The target was an XRE-family HTH domain transcriptional regulator from Nitrobacteraceae.

Target sequence: MIQRADVIFLEELGQRVMAARDIRGMSRKTLAQTSGISERYIALLESGRGNISIVLLRRVSNAMAISMIDLIPSGKPHCRWTDAARSISPQAGKH

Starting nanobody, numbered sequentially: QVQLQESGGGSVQAGGSLTLSCAASGYTSRIWIMGWFRQAPGKENEGVAAITLKFGITTYADSVKGRFTISRDNAKDTVYLRMNSLKPEDTAIYYCASREPSNDPLAPYKYWGQGTQVTVSS

Backbone model:
Amino acid sequence: MIQRADVIFLEELGQRVMAARDIRGMSRKTLAQTSGISERYIALLESGRGNISIVLLRRVSNAMAISMIDLIPSGKPHCRWTDAARSISPQAGKH
Amino acid sequence: QVQLQESGGGSVQAGGSLTLSCAASGYTSRIWIMGWFRQAPGKENEGVAAITLKFGITTYADSVKGRFTISRDNAKDTVYLRMNSLKPEDTAIYYCASREPSNDPLAPYKYWGQGTQVTVSS
Repeated sequence: MIQRADVIFLEELGQRVMAARDIRGMSRKTLAQTSGISERYIALLESGRGNISIVLLRRVSNAMAISMIDLIPSGKPHCRWTDAARSISPQAGKH
Repeated sequence: QVQLQESGGGSVQAGGSLTLSCAASGYTSRIWIMGWFRQAPGKENEGVAAITLKFGITTYADSVKGRFTISRDNAKDTVYLRMNSLKPEDTAIYYCASREPSNDPLAPYKYWGQGTQVTVSS
């Protein structure tokens, strides 16, 4: 059973791939040729219906000259320094 | 339908920094990409940097990579261009531009600001 969070993740990943391709002036055909990934698979990825392997995503990111980090949805808006520091802070006297 | 207003231009010595701002108003919900173009006297208009407003994905001209940074503040419908390590060759009128979603990635930018002068003296 597909989790709702996984569907949302893949939809955003696909939108990010499409946005990165668009801002770089690349057609799906150009991205397919440059990445070595079929145009059909790129369309599935962009529509959120393709669960791409990390190696294939790396090829997509390289073809667009973009870091994979910029394509991968970030789910940590609340992973802040203060959340990790709820325990006792280091005491004075540290050098 | 969309108005773009640049600010932050001026004169600076080589090696200096400036930050340009572009505020969008009007029918801003349709904006997909905002970017900066520049035109030096006697030269063609060239793209400098652009950012997708939804995802913050950026692109830069090779001539400015590592020196210029584009960023956005979606709450203010504003993008910024922080320009560091400025060179005399960066002297130009800088234009903010925006475009709506399109099936054609080569579609021209639809809305343009009036431009702001940046002058870098040696």

Every structure and binding effect described here was predicted by computation, and none was measured.

## Mutant 1

Phe55→Met + Ser102→Thr + Pro105→Val sharply decreased predicted affinity relative to the starting baseline. In CDR2, Phe55 had lain against the target's Glu12, Gln15, Arg16 and Ala19, while Pro105 in CDR3 had met target Asp22, Gly25 and Met26. The mutant could not be placed reliably. Losing the broad aromatic face may have mattered, but that change was not isolated.

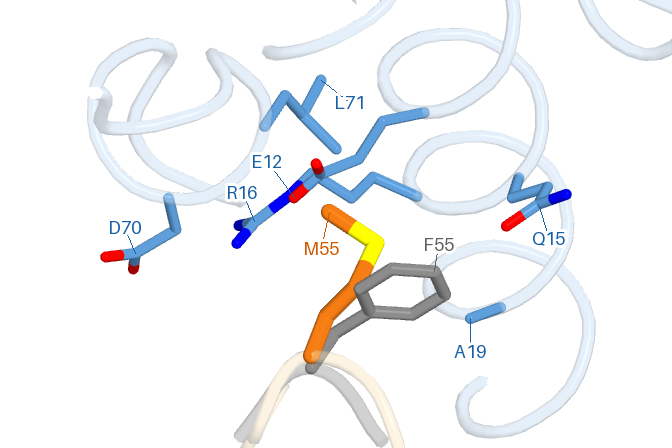
Phe55→Met on the baseline pose near target Glu12, Gln15, Arg16 and Ala19, with the old side chain gray, the new one orange and target residues blue. Dashes in these pictures mark polar contacts in a single prediction; a bond that most other predictions lack is treated as absent in the text.

## Mutant 2

Ile33→Tyr was strongly disfavored by the calculation. This CDR1 isoleucine had packed against target Ile23, as did the nanobody's Ala50, Thr52 and Thr59. No dependable complex emerged, possibly because a rigid phenol ring was too large for that cluster.

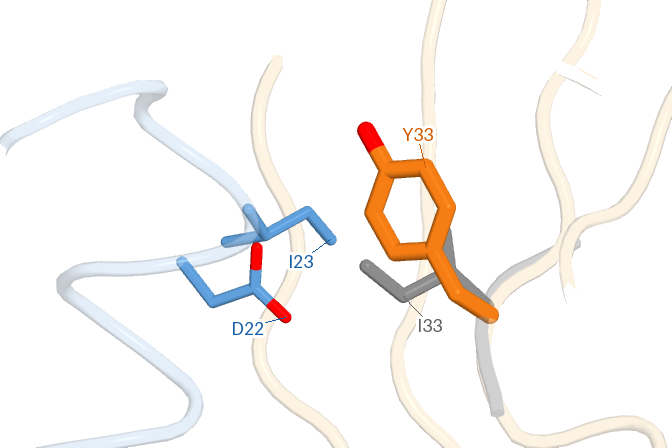
Ile33→Tyr on the baseline pose, beside target Asp22 and Ile23.

## Mutant 3

Pro101→Leu + Asp104→Ser + Leu106→Gly was predicted to bind more tightly and became the baseline. Pro101 had made no lasting contact, whereas leucine reached target Ala19 and Asp22. Neither Ser104 nor Gly106 engaged the target steadily.

As the nanobody shifted, its Ser102 and Asn103 backbones formed hydrogen bonds to target Asp22 and Arg21 respectively, its Ile57 met target Ile66, and its Trp32 lost contact. Added hydrophobic packing and a more adaptable CDR3 plausibly outweighed that loss.

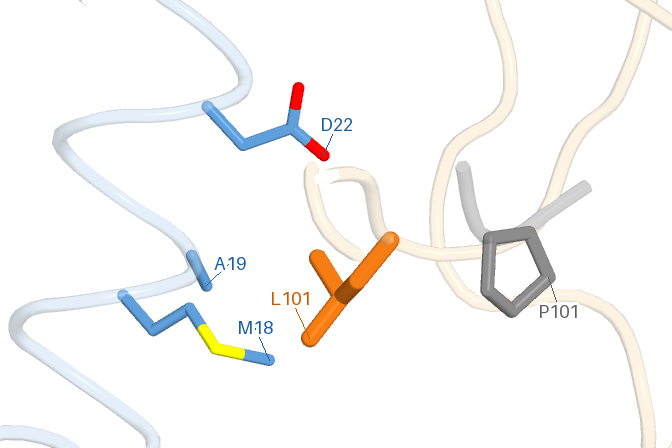
Pro101→Leu with target Met18, Ala19 and Asp22.

## Mutant 4

With Leu101→Tyr + Asn103→Asp + Pro105→Gln, predicted affinity decreased steeply. Tyr101 rested on target Met18 instead of Ala19 and Asp22, and Asp103 lost asparagine's hydrogen bonding to target Arg21. The nanobody's Ser102 also let go of target Asp22. Gln105 lay against target Met26 and Ser27, apparently without compensating.

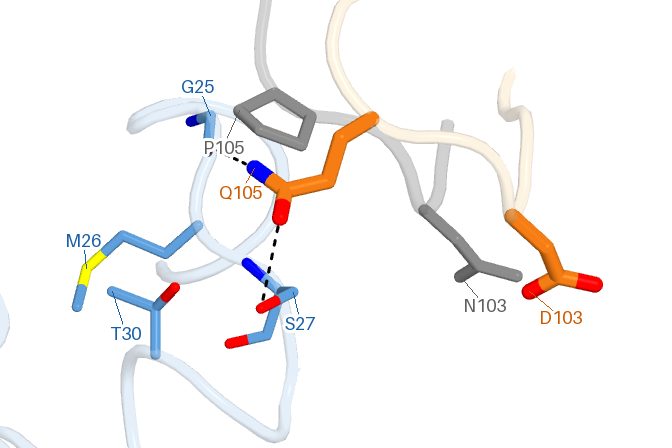
Pro105→Gln and Asn103→Asp near target Gly25, Met26 and Ser27, with the baseline overlaid on the new pose.

## Mutant 5

Glu100→Asp + Leu101→Val + Ser102→Thr was predicted to bind far more weakly. No trustworthy pose was found. Valine may have been too short to replace leucine on target Ala19 and Asp22, and adjacent β-branched residues could have strained the backbone that had bonded to that aspartate.

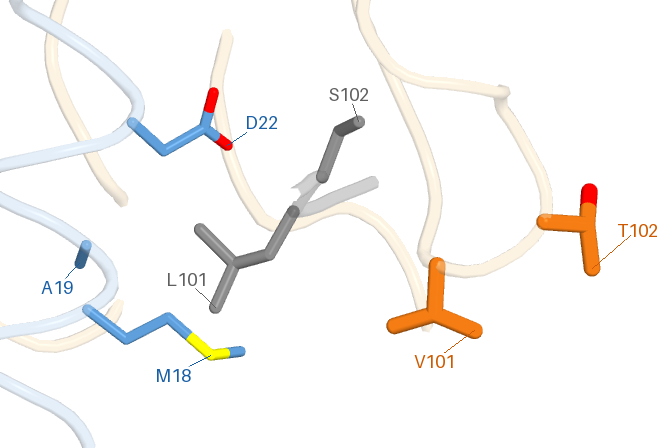
Leu101→Val and Ser102→Thr on the baseline pose, near target Met18, Ala19 and Asp22.

## Mutant 6

Asn103→Asp alone was heavily disfavored by the calculation. Hydrogen bonding to target Arg21 disappeared, and the nanobody's Leu101 slipped off target Ala19. Aspartate might seem a natural partner for arginine, yet no salt bridge formed. Perhaps the carboxylate was costly to desolvate or was repelled by nearby acidic residues.

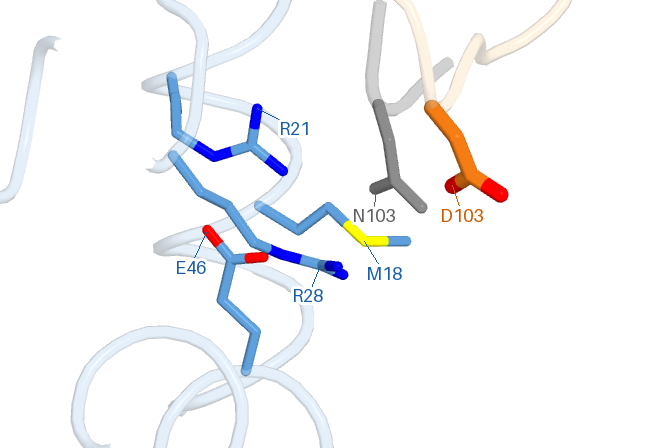
Asn103→Asp with target Met18, Arg21, Arg28 and Glu46.

## Mutant 7

Ala50→Met + Phe55→Trp + Ile57→Asp decreased predicted affinity. Met50 stayed on target Ile23, but Trp55 lacked phenylalanine's contact with target Glu12. Asp57 exchanged packing on target Ala20 and Ile66 for a salt bridge to Arg24. The new charge pair may not have repaid the lost nonpolar contact.

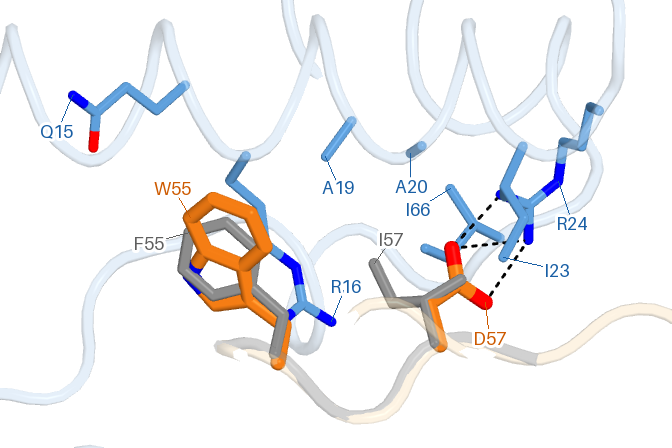
Phe55→Trp and Ile57→Asp near target Arg16, Ala20, Arg24 and Ile66, with the baseline overlaid on the new pose.

## Mutant 8

Pro105→Gly increased predicted affinity and was carried forward. Proline had rested on target Ser27, while glycine only grazed that region. However, the neighboring Gly106 backbone now hydrogen-bonded to target Asp22, including its main chain, and the nanobody's Ile57 regained target Arg16. Glycine's torsional freedom probably let CDR3 settle against the end of the target helix.

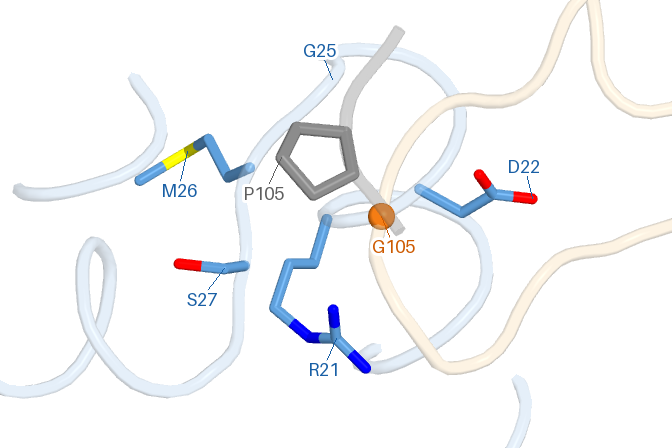
Pro105→Gly near target Asp22, Gly25, Met26 and Ser27, with the previous baseline overlaid on the new pose.

## Mutant 9

For Ile51→Leu + Thr58→Gln + Ser104→Thr, the prediction was much weaker binding. Gln58 kept the backbone hydrogen bond to target Arg24, and nanobody positions 51 and 104 still only brushed the target. The pose moved, but the contacts did not explain the loss.

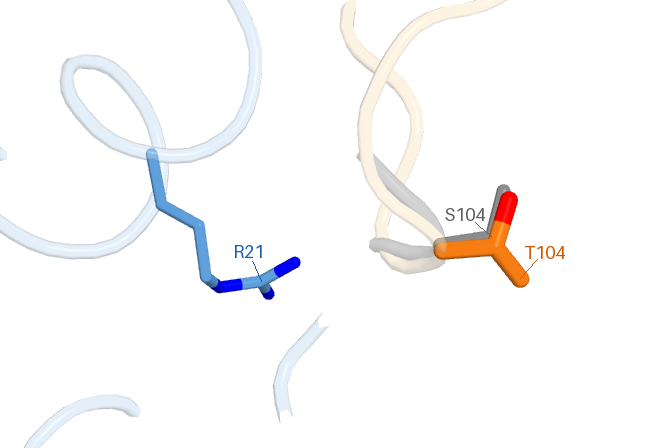
Ser104→Thr beside target Arg21.

## Mutant 10

Leu101→Ala caused a large decrease in predicted affinity. Leucine had covered target Met18 and Ala19 in this baseline, while alanine scarcely reached target Asp22. Although the nanobody's Trp32 moved onto that methionine, the result suggested that leucine's hydrophobic reach was important.

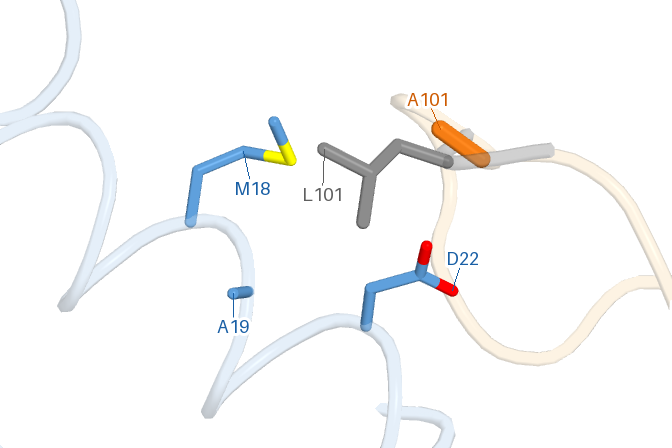
Leu101→Ala with target Met18, Ala19 and Asp22.

## Mutant 11

Met34→Val + Glu100→Arg + Asn103→Ser was favored by the calculation, giving a new baseline. Val34 made no steady target contact, Arg100 only skimmed target Asp22, and Ser103 preserved the backbone bond to target Arg21. Reversing a negative charge near the aspartate may have helped, but the essentially unchanged contacts singled out no cause.

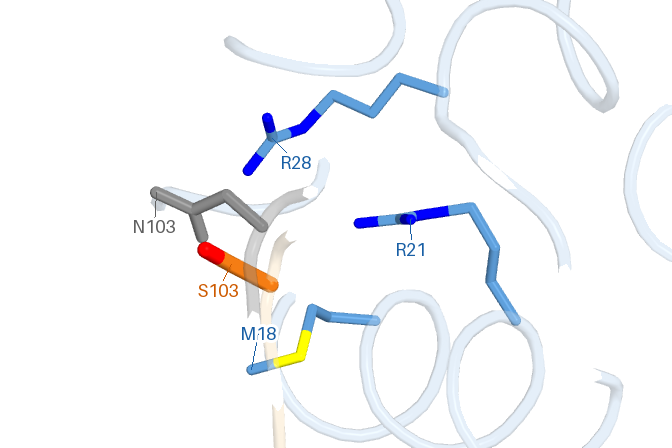
Asn103→Ser with target Met18, Arg21 and Arg28.

## Mutant 12

Ser29→Asp + Arg30→Asn + Ala107→Gly left predicted affinity about the same and was not kept. Neither CDR1 position held the target before or after, which may explain the tolerance. Gly107 gave up a faint touch on target Asp22, and the nanobody's Leu101 came off target Met18, with no evident net cost.

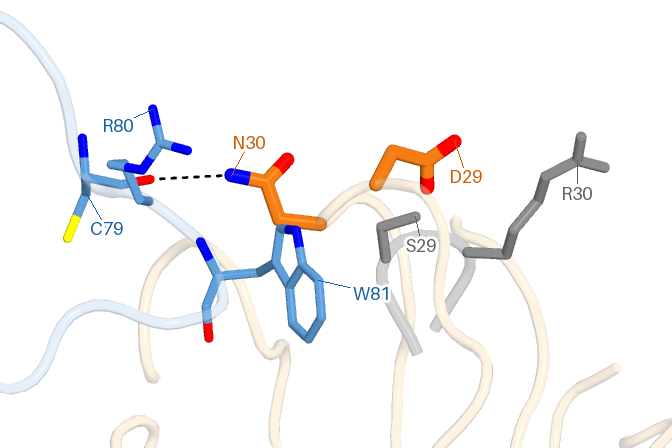
Arg30→Asn and Ser29→Asp with target Cys79, Arg80 and Trp81, with the baseline overlaid on the new pose.

## Mutant 13

Ala50→Gly + Thr59→Pro + Gly105→Ala was predicted to bind much more weakly. Without its methyl group, nanobody position 50 nearly lost target Ile23. Pro59 still packed on target Ile23 and Arg24, but the adjacent Thr58 lost its backbone bond to that arginine. The main-chain bond between the nanobody's Gly106 and target Asp22 also broke, suggesting that both CDR2 and CDR3 were disturbed.

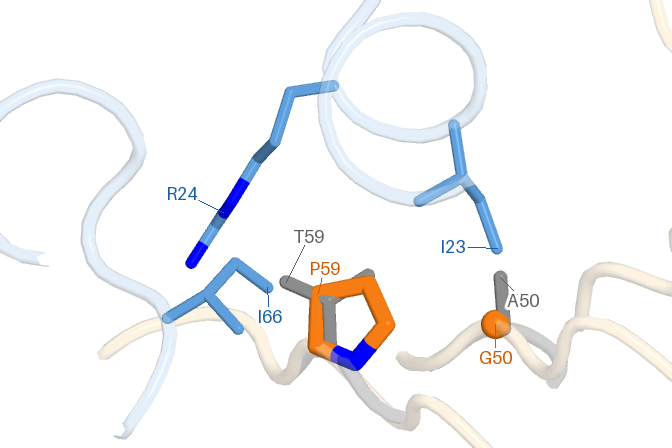
Thr59→Pro and Ala50→Gly near target Ile23, Arg24 and Ile66, with the baseline overlaid on the new pose.

## Mutant 14

After Ala50→Asn + Arg99→Ser + Ser102→Met, predicted affinity decreased greatly. The calculation found no convincing bound arrangement. Arg99 had held target Asp22 through a salt bridge and a hydrogen bond to its backbone, and serine lacked the charge and length to substitute. Placing polar Asn50 beside target Ile23 may have added to the damage.

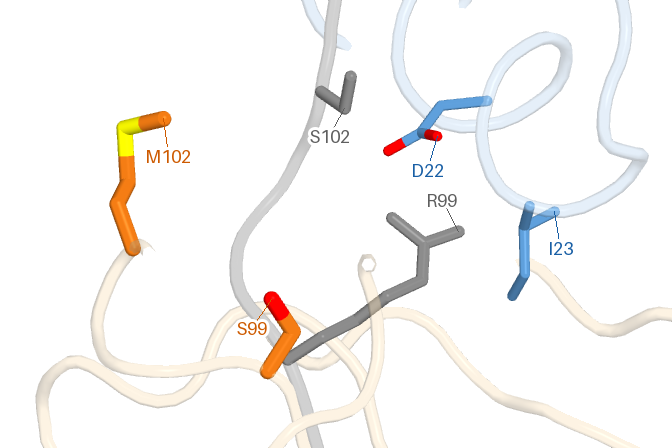
Ser102→Met and Arg99→Ser on the baseline pose, beside target Asp22 and Ile23.

## Mutant 15

Arg30→Asn + Ser103→Arg + Ala107→Gly was about neutral in the calculation, so the baseline stayed. Asn30 and Gly107 had no lasting target contact. Despite its bulk and charge, Arg103 retained the hydrogen bond to target Arg21, presumably because that bond used the nanobody's backbone.

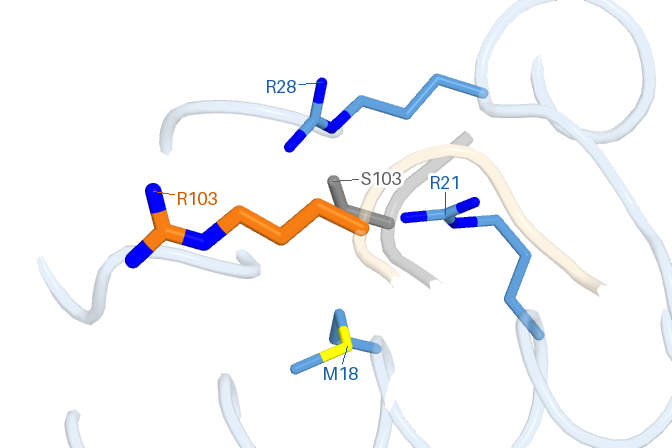
Ser103→Arg with target Met18, Arg21 and Arg28.

## Mutant 16

Ser29→Thr + Ser103→Thr + Gly105→Ala was predicted to bind more weakly. Thr103 maintained the bond to target Arg21, and Thr29 remained unengaged. Ala105 gained packing on target Met26 and Ser27, but the nanobody's Gly106 lost its hydrogen bonding to target Asp22. As in mutant 13, alanine may have obstructed the loop shape that glycine allowed.

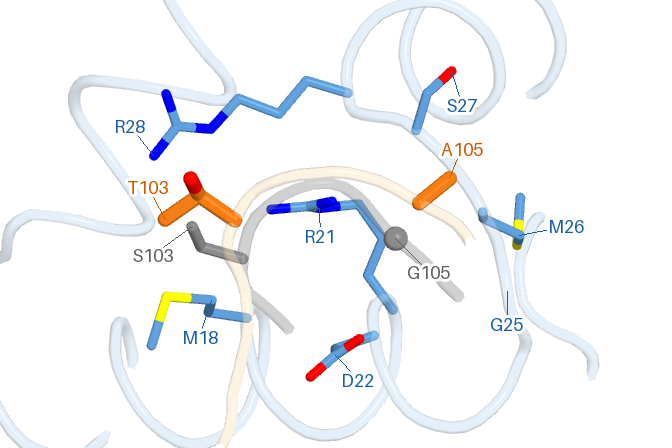
Gly105→Ala and Ser103→Thr near target Arg21, Asp22, Met26 and Ser27.

## Mutant 17

Ser102→Leu + Gly105→Pro + Gly106→Asp was strongly disfavored by the calculation. Leu102 kept the backbone bond to target Asp22 and Pro105 lay on target Gly25 and Met26, but Asp106 lost the bonds glycine had made. A stiffer loop and repulsion from target Asp22 were both plausible causes.

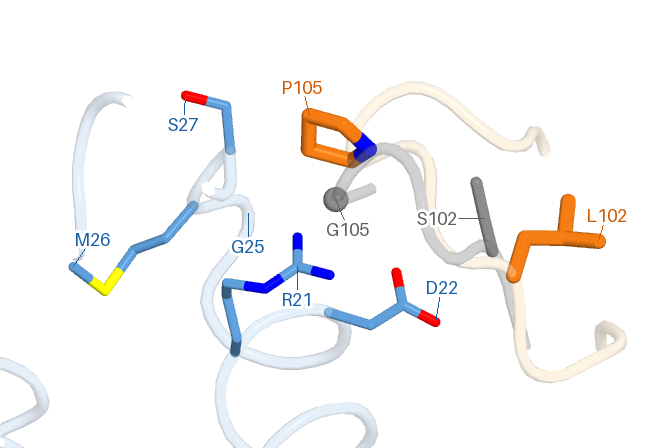
Gly105→Pro and Ser102→Leu near target Asp22, Gly25 and Met26.

## What the predictions favored

The best design was mutant 11, which also carried the changes from mutants 3 and 8 and was predicted to bind far more tightly than the starting nanobody.

Final sequence: QVQLQESGGGSVQAGGSLTLSCAASGYTSRIWIVGWFRQAPGKENEGVAAITLKFGITTYADSVKGRFTISRDNAKDTVYLRMNSLKPEDTAIYYCASRRLSSSGGAPYKYWGQGTQVTVSS

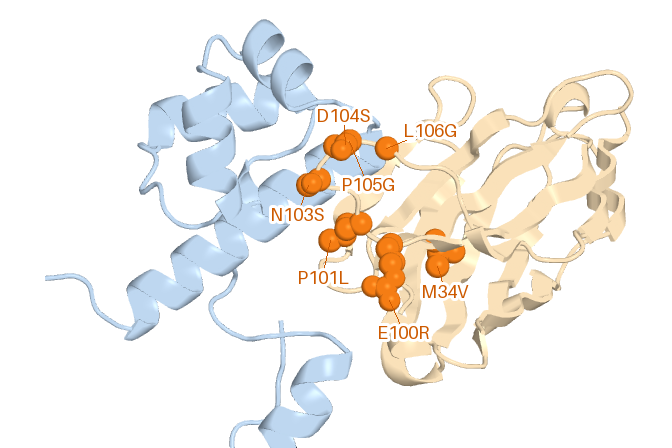
The final complex, with the target pale blue, the nanobody pale orange and side chains that differ from the start as orange spheres.

The predictions favored nonpolar coverage of the target helix: the nanobody's aromatic Phe55 over target Glu12, Gln15, Arg16 and Ala19, its aliphatic Ile57 on target Arg16 and Ala20, and its Leu101 on target Met18 and Ala19. Compact side chains at nanobody positions 33, 50, 52 and 59 surrounded target Ile23.

Target Asp22 was the polar center, held by the nanobody's positively charged Arg99 and the backbones of Ser102 and Gly106, apparently helped by a flexible Gly105. The nanobody's Lys54 bonded to target Gln15, and its Thr58 and Ser103 backbones to target Arg24 and Arg21.

By the calculation, the clearest things to avoid in the nanobody were tyrosine at 33, alanine at 101, aspartate at 103 and proline at 105. Combined changes also argued, less directly, against removing Arg99, replacing Phe55 or trading CDR3's backbone hydrogen bonds for extra packing.